# A nanobody against a Sphingomonas DUF6894 protein, side chain by side chain

The target is a DUF6894 domain-containing protein from Sphingomonas, possibly just one domain of it. Its binding site spans strand, loop and helix, mixing hydrophobic side chains with acidic ones.

Target sequence: MRYFFHINDGKDLRDSVGVEFASTHEARLQAVQTAGALIADNAHQFWAAEEWSMVVTDADNLILFMLTFNGTMAPAAEQLIRLPQHFLPQIGIPRSGA

Starting nanobody (VHH): QVQLQESGGGLVQAGGSLRLSCTTSGLTLSNRAISWFRQAPGEEREFVGAIKYSDGSTDYADSVKGRFTISRDNAKNTFYLQMNSLKTEDTAVYYCAASAGLIRGSGIFISYWGQGTQVTVSS

Folding the sequences together gives this model.
Amino acid sequence: MRYFFHINDGKDLRDSVGVEFASTHEARLQAVQTAGALIADNAHQFWAAEEWSMVVTDADNLILFMLTFNGTMAPAAEQLIRLPQHFLPQIGIPRSGA
Amino acid sequence: QVQLQESGGGLVQAGGSLRLSCTTSGLTLSNRAISWFRQAPGEEREFVGAIKYSDGSTDYADSVKGRFTISRDNAKNTFYLQMNSLKTEDTAVYYCAASAGLIRGSGIFISYWGQGTQVTVSS
Repeated sequence: MRYFFHINDGKDLRDSVGVEFASTHEARLQAVQTAGALIADNAHQFWAAEEWSMVVTDADNLILFMLTFNGTMAPAAEQLIRLPQHFLPQIGIPRSGA
Repeated sequence: QVQLQESGGGLVQAGGSLRLSCTTSGLTLSNRAISWFRQAPGEEREFVGAIKYSDGSTDYADSVKGRFTISRDNAKNTFYLQMNSLKTEDTAVYYCAASAGLIRGSGIFISYWGQGTQVTVSS
């Protein structure tokens, strides 16, 4: 099956070629690997847009799945959100080890 | 300082052959493909073919199948585009490119582009 990987990184980049994969599982794995590599290779530009997205369609533009990456700056002072302790039980900070 | 540098472009008569080289530096290739694209004046960049670094498998656009071959050297830092049976419609600037991952065929997946080398096929 041919999968089309459309990207928006602040610019709308349409995939008119597509790539053949034997299964949706393979397509999803390659989508993650490719998205990660594109973001890493272009890390200096990541914050220029509010969202990085990849929308994967078939040849008829049916959306099969999508990936999104968002970076969020904490709001100035008014909406500070603290992570609960149970998510980040020490964040790798050495206790007293200093 | 990722660099891809093409060489070997030039003027050739129709029916002739030419080999382009792409030398890579500053980039880990293990999960990438090296691709060749071409662009004629006033046209979009067109996929020519690619070689997957890890296993050497190749893929080609229909317009060049059977005439063009992609290979790599033993050190796997230099990639070649062998162009045989050249036609005037093969005239273009040829670009070497490194993909972000293993998806290939479209320029939107390219993280790094070379500067290009001119190929001119005269009748």

Numbering runs sequentially along each chain, with no antibody scheme. The target site includes F5, I7, V19 and F21 in strands, L13, D15 and V17 in loops, and helical Q30, T34, A37, L38 and D41. The binder engages it mostly through CDR3, where all the substitutions below lie, while its CDR1 residue R32 forms a salt bridge with target D41.

Every structure and binding effect here comes from computer prediction, and none is measured. Each mutant is built on and compared with the reference, meaning the best design so far.

## CDR3 and the target's L13–V17 loop

For the binder carrying I110V, association with the target is predicted to be favored over the starting design. Neither isoleucine nor the slightly smaller valine makes a lasting target contact, so the contacts don't explain the gain. V110 is carried forward in the new reference.

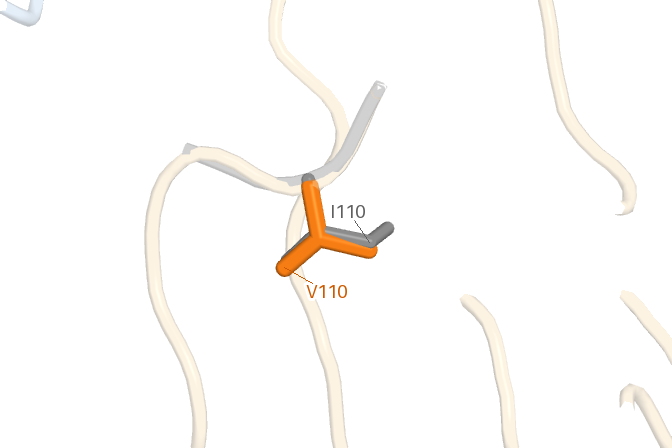
I110V, with the old side chain gray and the new one orange; target residues, blue in these close-ups, are too distant to be drawn. Dashes in these pictures mark polar contacts in a single prediction; the discussion ignores those that don't recur across predictions.

G105R with I108N yields a binder expected to grip the target less firmly than the reference. Arginine, like glycine, only grazes target V17. I108 lies against target I7, L13 and D15, and asparagine trades those contacts for a hydrogen bond to the L13 backbone. That may be a poor exchange, though either substitution could be responsible.

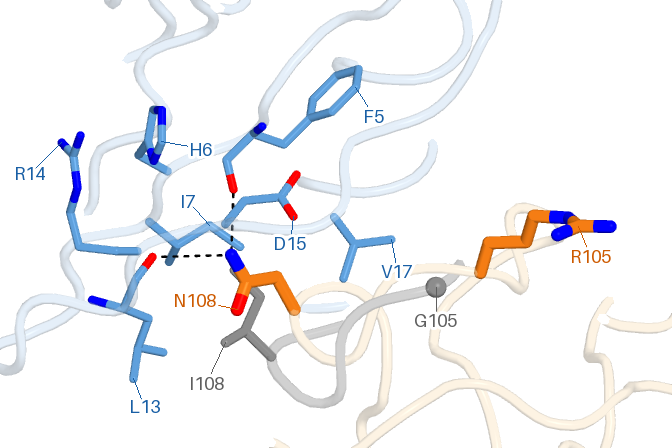
I108N and G105R with target F5, H6, I7, L13, R14, D15 and V17.

I103Q plus I108N: a worse binder, by prediction. N108 again bonds to the target's L13 backbone, and here also touches L13. Meanwhile I103's contacts with target F5, Q30 and T34 vanish, with glutamine finding no steady partner. A polar amide plausibly suits that largely nonpolar surface poorly.

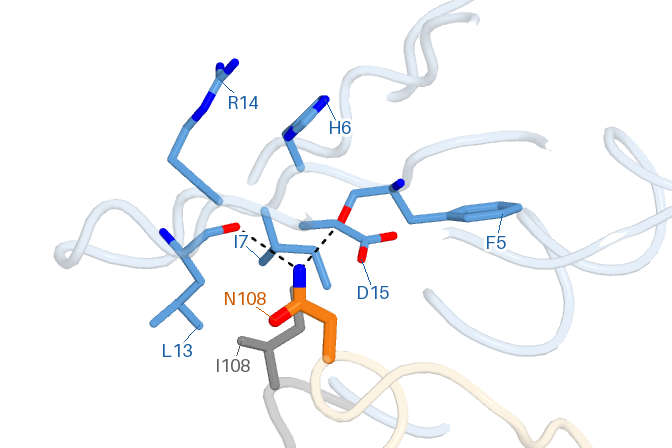
I108N with target F5, H6, I7, L13, R14 and D15.

## The patch around target F5 and I7

Once F109N and Y112F are introduced, the modelled interaction weakens. The binder's F109 ring rests on target F5, I7 and D15, whereas the small, polar asparagine merely brushes T34 and L38. Position 112 stays against target D41 without its hydroxyl. Losing the ring at 109 is the likelier cause, although this pair can't establish that.

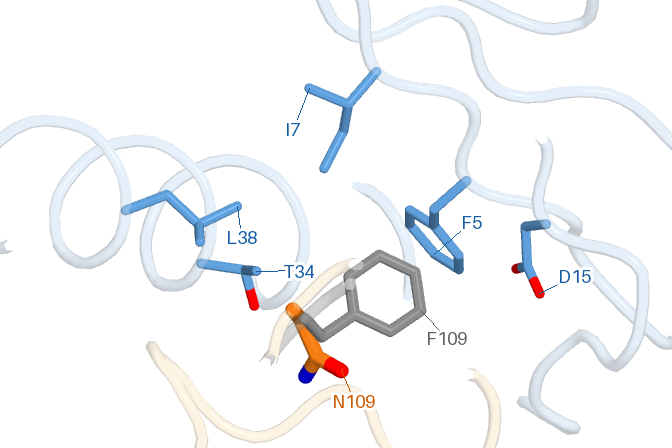
F109N with target F5, I7, D15, T34 and L38.

For the I103T/F109L variant, we'd expect binding to be far weaker than the reference's. T103 holds none of isoleucine's contacts, and L109 only skims target F5, I7 and their neighbors. Binder A100 also shifts from target A37 and L38 to T34. Shrinking both side chains that cover target F5 probably leaves the patch poorly filled.

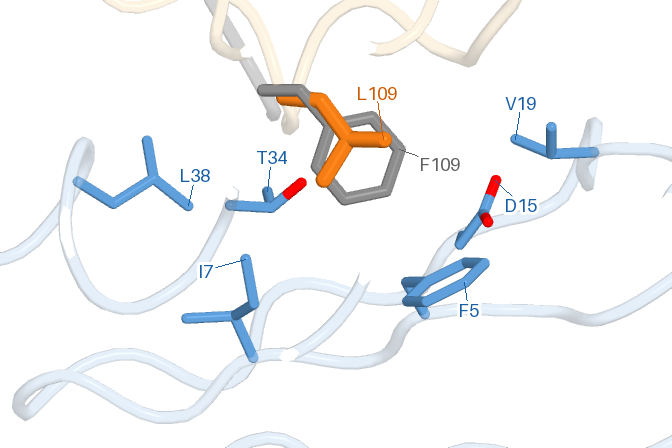
F109L with target F5, I7, D15, V19, T34 and L38.

Bearing I108N alone, the binder is predicted to bind less strongly. Asparagine hydrogen-bonds to the backbone of target F5, L13 and R14 and still touches L13, but gives up I7 and D15. Binder I103 also loses target F5 and T34. In this background, the new bonds apparently fail to repay the disturbed packing.

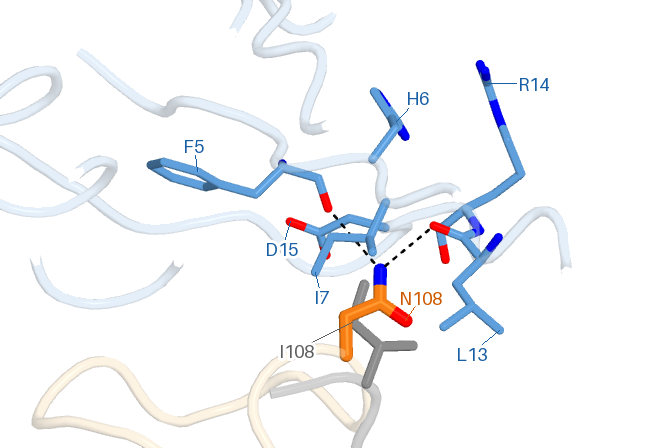
I108N with target F5, H6, I7, L13, R14 and D15.

With L102S and F109L, computed association is disfavored relative to the reference. Serine hardly reaches target Q30, which L102 leans on. L109 contacts target F5 and T34 but lets go of I7 and D15. Binder I103 picks up target V19 and F21, and S106 bonds to target D15, seemingly without making up for the smaller side chains.

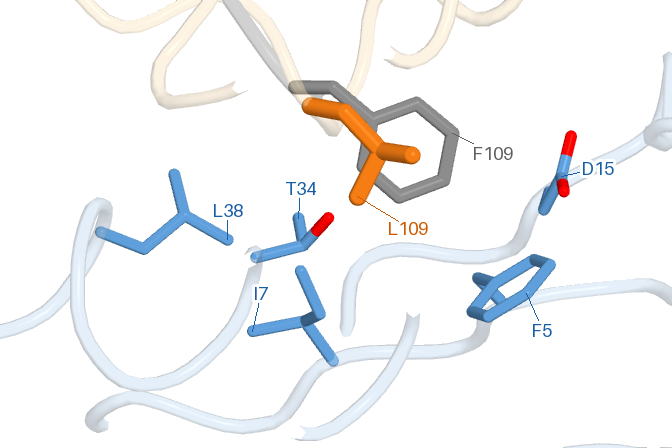
F109L with target F5, I7, D15, T34 and L38.

## The edges of the site and the F5 patch

R104Y with Y112M yields a binder predicted to grip about as firmly as the reference. Tyrosine settles on target V19, which arginine only grazes, while M112 loses target D41. Binder N31, F47 and K52 gain contacts, but the R32 salt bridge and A100's hold on the helix disappear. Gains and losses may cancel, and neither substitution is kept.

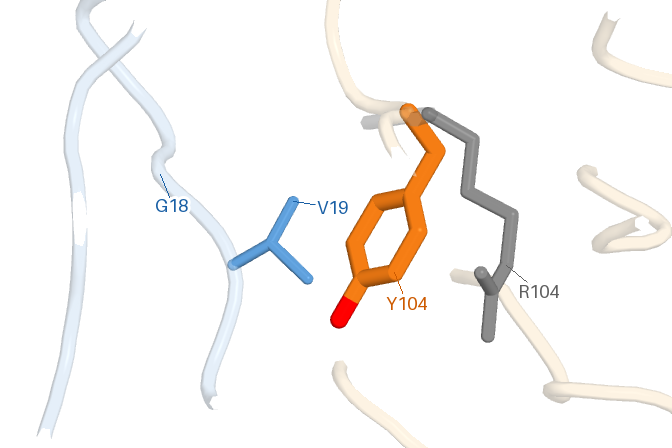
R104Y with target G18 and V19.

G105D plus F109L: a far worse binder, as modelled. The prediction finds no reliable placement on the target, so there are no new contacts to read. The pair removes the ring at 109 and puts a charge where glycine skims hydrophobic target V17, but blaming either is guesswork.

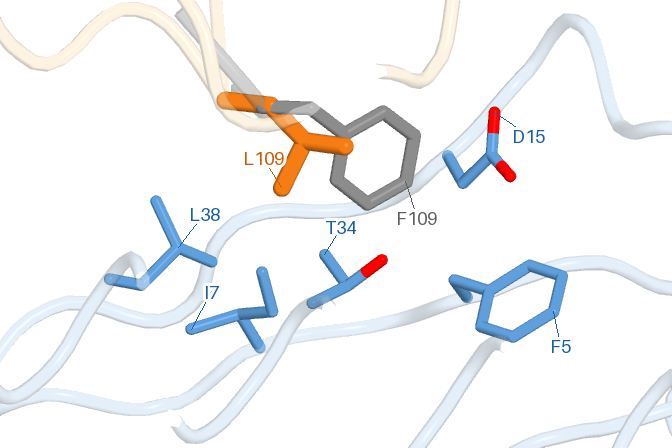
F109L with target F5, I7, D15, T34 and L38.

Once F109M is introduced, the predicted interaction weakens. Methionine keeps target F5 and I7 but loses D15, while binder I103 gains target V19 and S106 bonds to target D15. This mutant isolates position 109, and it suggests that hydrophobicity alone is insufficient. A broad, rigid ring probably fits better than a flexible chain.

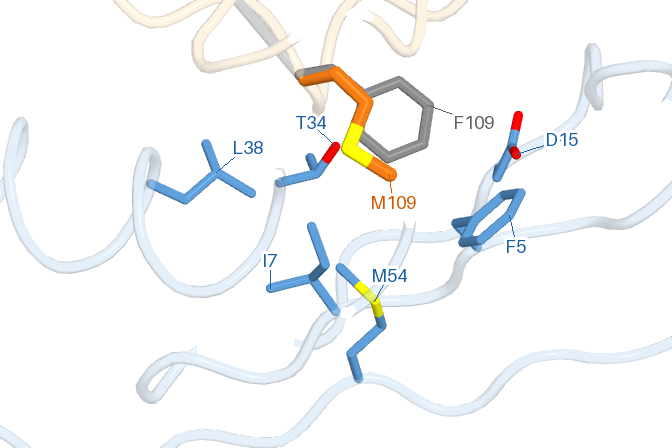
F109M with target F5, I7, D15, T34, L38 and M54.

For the L102G variant, we'd expect weaker binding than the reference's. Leucine lies against target Q30, and glycine scarcely touches it. No other contact changes, so lost packing against the helix is a reasonable explanation, perhaps along with a floppier CDR3.

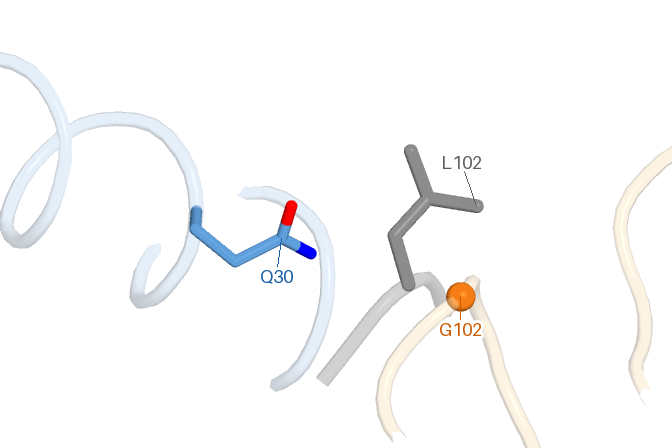
L102G with target Q30.

Bearing S106M and S111D, the binder is predicted to bind far less strongly, and no trustworthy pose emerges. In the reference, S106 only brushes target D15 and V17, whereas S111 sits against target D41 and hydrogen-bonds to it. Aspartate at 111 would set like charges side by side, a plausible problem, though methionine's bulk could contribute too.

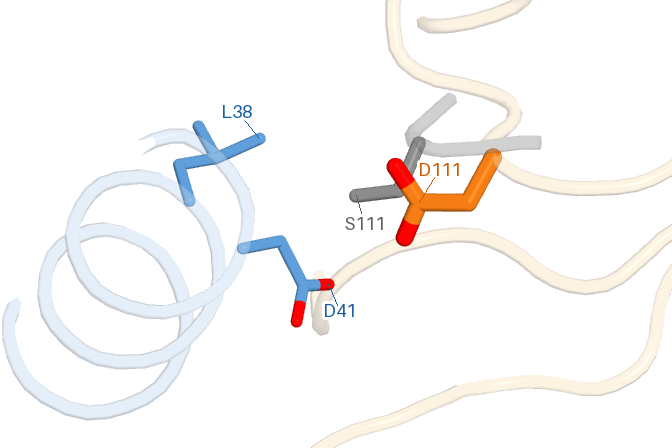
S111D with target L38 and D41.

For the binder carrying G105D and S106D, predicted association is disfavored relative to the reference. D105 grazes target V17 as glycine does, and D106 loses serine's faint contact with D15 and V17. Binder I103 comes away from target F5 and Q30, as L102 moves onto F5 and F21. Added negative charge near target D15 may be displacing CDR3.

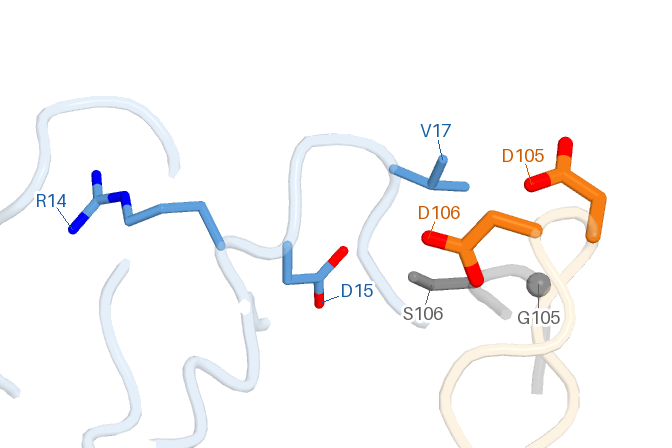
S106D and G105D with target R14, D15 and V17.

## Between the target's strands and helix

I103M with I108N yields a binder expected to grip the target more firmly than the reference. Methionine keeps isoleucine's contacts with target F5, Q30 and T34 and adds V19 and F21. N108 bonds to the backbone of target F5 and L13 while staying against I7 and L13. Binder F109 trades target I7 and D15 for V19.

Since I108N alone is predicted to hurt, I103M makes the difference in this background. Its longer, unbranched chain may maintain the packing that isoleucine loses when N108 is present. I103M is never tried alone, so whether it needs N108 is unknown. Both join the reference.

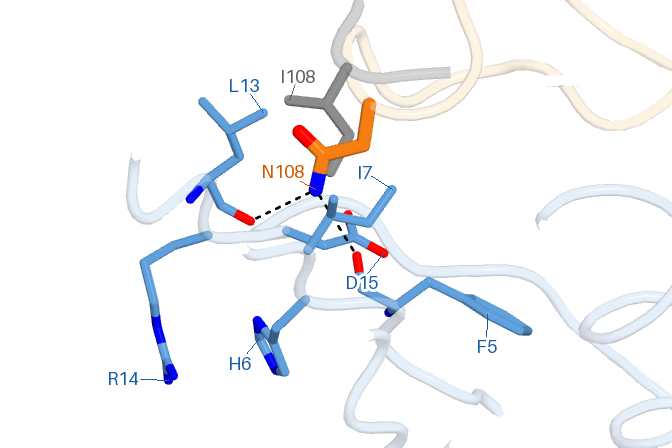
I108N with target F5, H6, I7, L13, R14 and D15.

G107S plus Y112F: a better binder, by prediction. Neither glycine nor serine at 107 has a steady target contact, and F112 rests on target D41 as tyrosine does. The contacts don't account for the gain, and neither substitution can be credited separately. Both are carried forward.

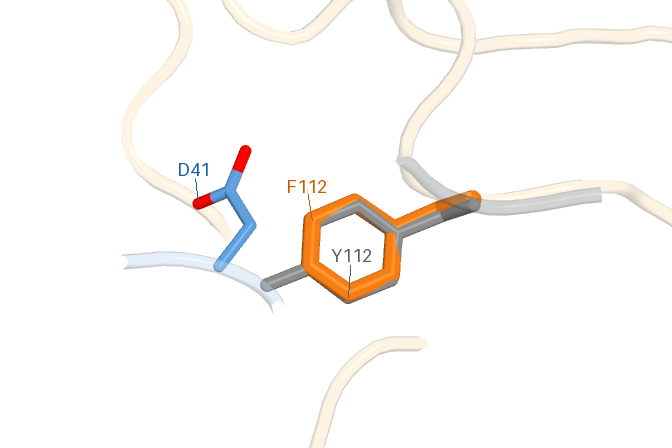
Y112F with target D41.

Once A100V and G105V are introduced, the modelled interaction weakens sharply. V100 keeps alanine's contacts with target A37 and L38 and adds T34, while V105 loses glycine's slight touch on target V17. Binder M103, however, loses target F5, F21 and Q30. Extra bulk at either position may lever CDR3 out of place.

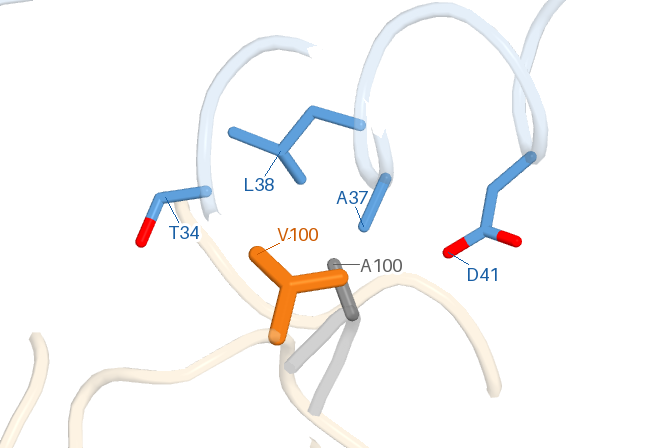
A100V with target T34, A37, L38 and D41.

For the A100L/S106L variant, we'd expect binding to be far weaker than the reference's. L100 touches target Q33 and A37 but loses L38. L106 replaces serine's hydrogen bond to target D15 with contacts on V17, G18 and V19. Binder M103 loses target F5 and T34, suggesting again that added bulk costs packing at the center.

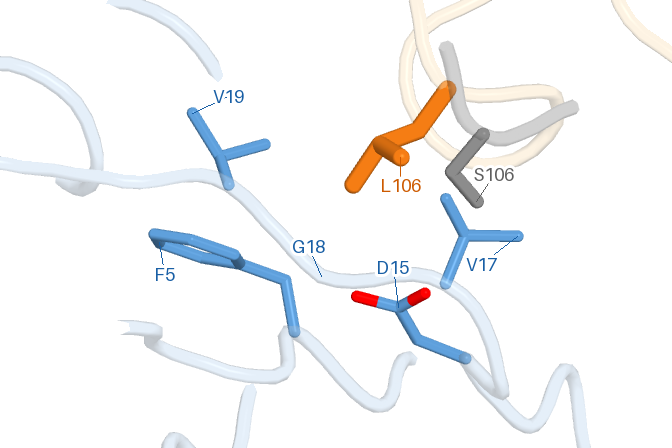
S106L with target F5, D15, V17, G18 and V19.

## What this target wants from a binder

The best design overall carries I103M, G107S, I108N, I110V and Y112F. It is predicted to bind far better than the starting nanobody, with a confidently modelled interface.

Its sequence: QVQLQESGGGLVQAGGSLRLSCTTSGLTLSNRAISWFRQAPGEEREFVGAIKYSDGSTDYADSVKGRFTISRDNAKNTFYLQMNSLKTEDTAVYYCAASAGLMRGSSNFVSFWGQGTQVTVSS

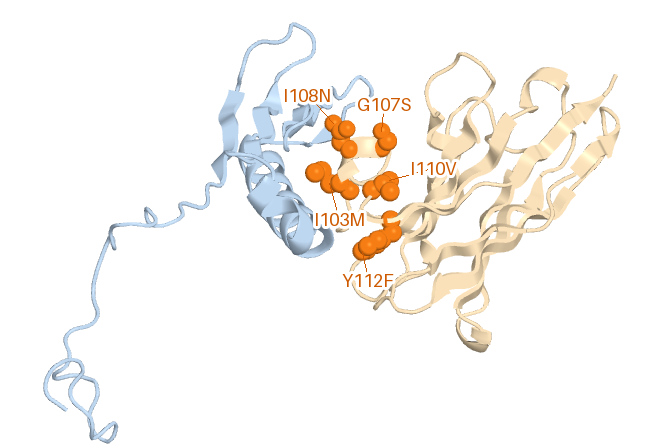
The whole final complex, with the target pale blue, the binder pale orange and side chains that differ from the start as orange spheres.

The predictions favor a well-filled hydrophobic center around target F5. At binder position 103, that means a long nonpolar side chain, with methionine reaching target F5, F21, Q30 and T34. At 109 it means phenylalanine, since every mutant replacing it fares worse. Asparagine at 108 can bond to the target backbone, but is favored only alongside M103.

Along the helix, the predictions favor a small alanine at binder position 100 against target A37 and L38, and leucine over glycine at 102. Target D41 is served by the binder's R32 salt bridge, S111 hydrogen bond and F112 ring, and target D15 by a hydrogen bond from S106. V110 and S107 belong to the best design without steady target contacts.

Avoid polar replacements at binder positions 103 and 109, acidic residues near target D15 and D41, and extra bulk at binder positions 100, 105 and 106. These warnings come from paired substitutions, so they are inferences about what the predictions disfavor.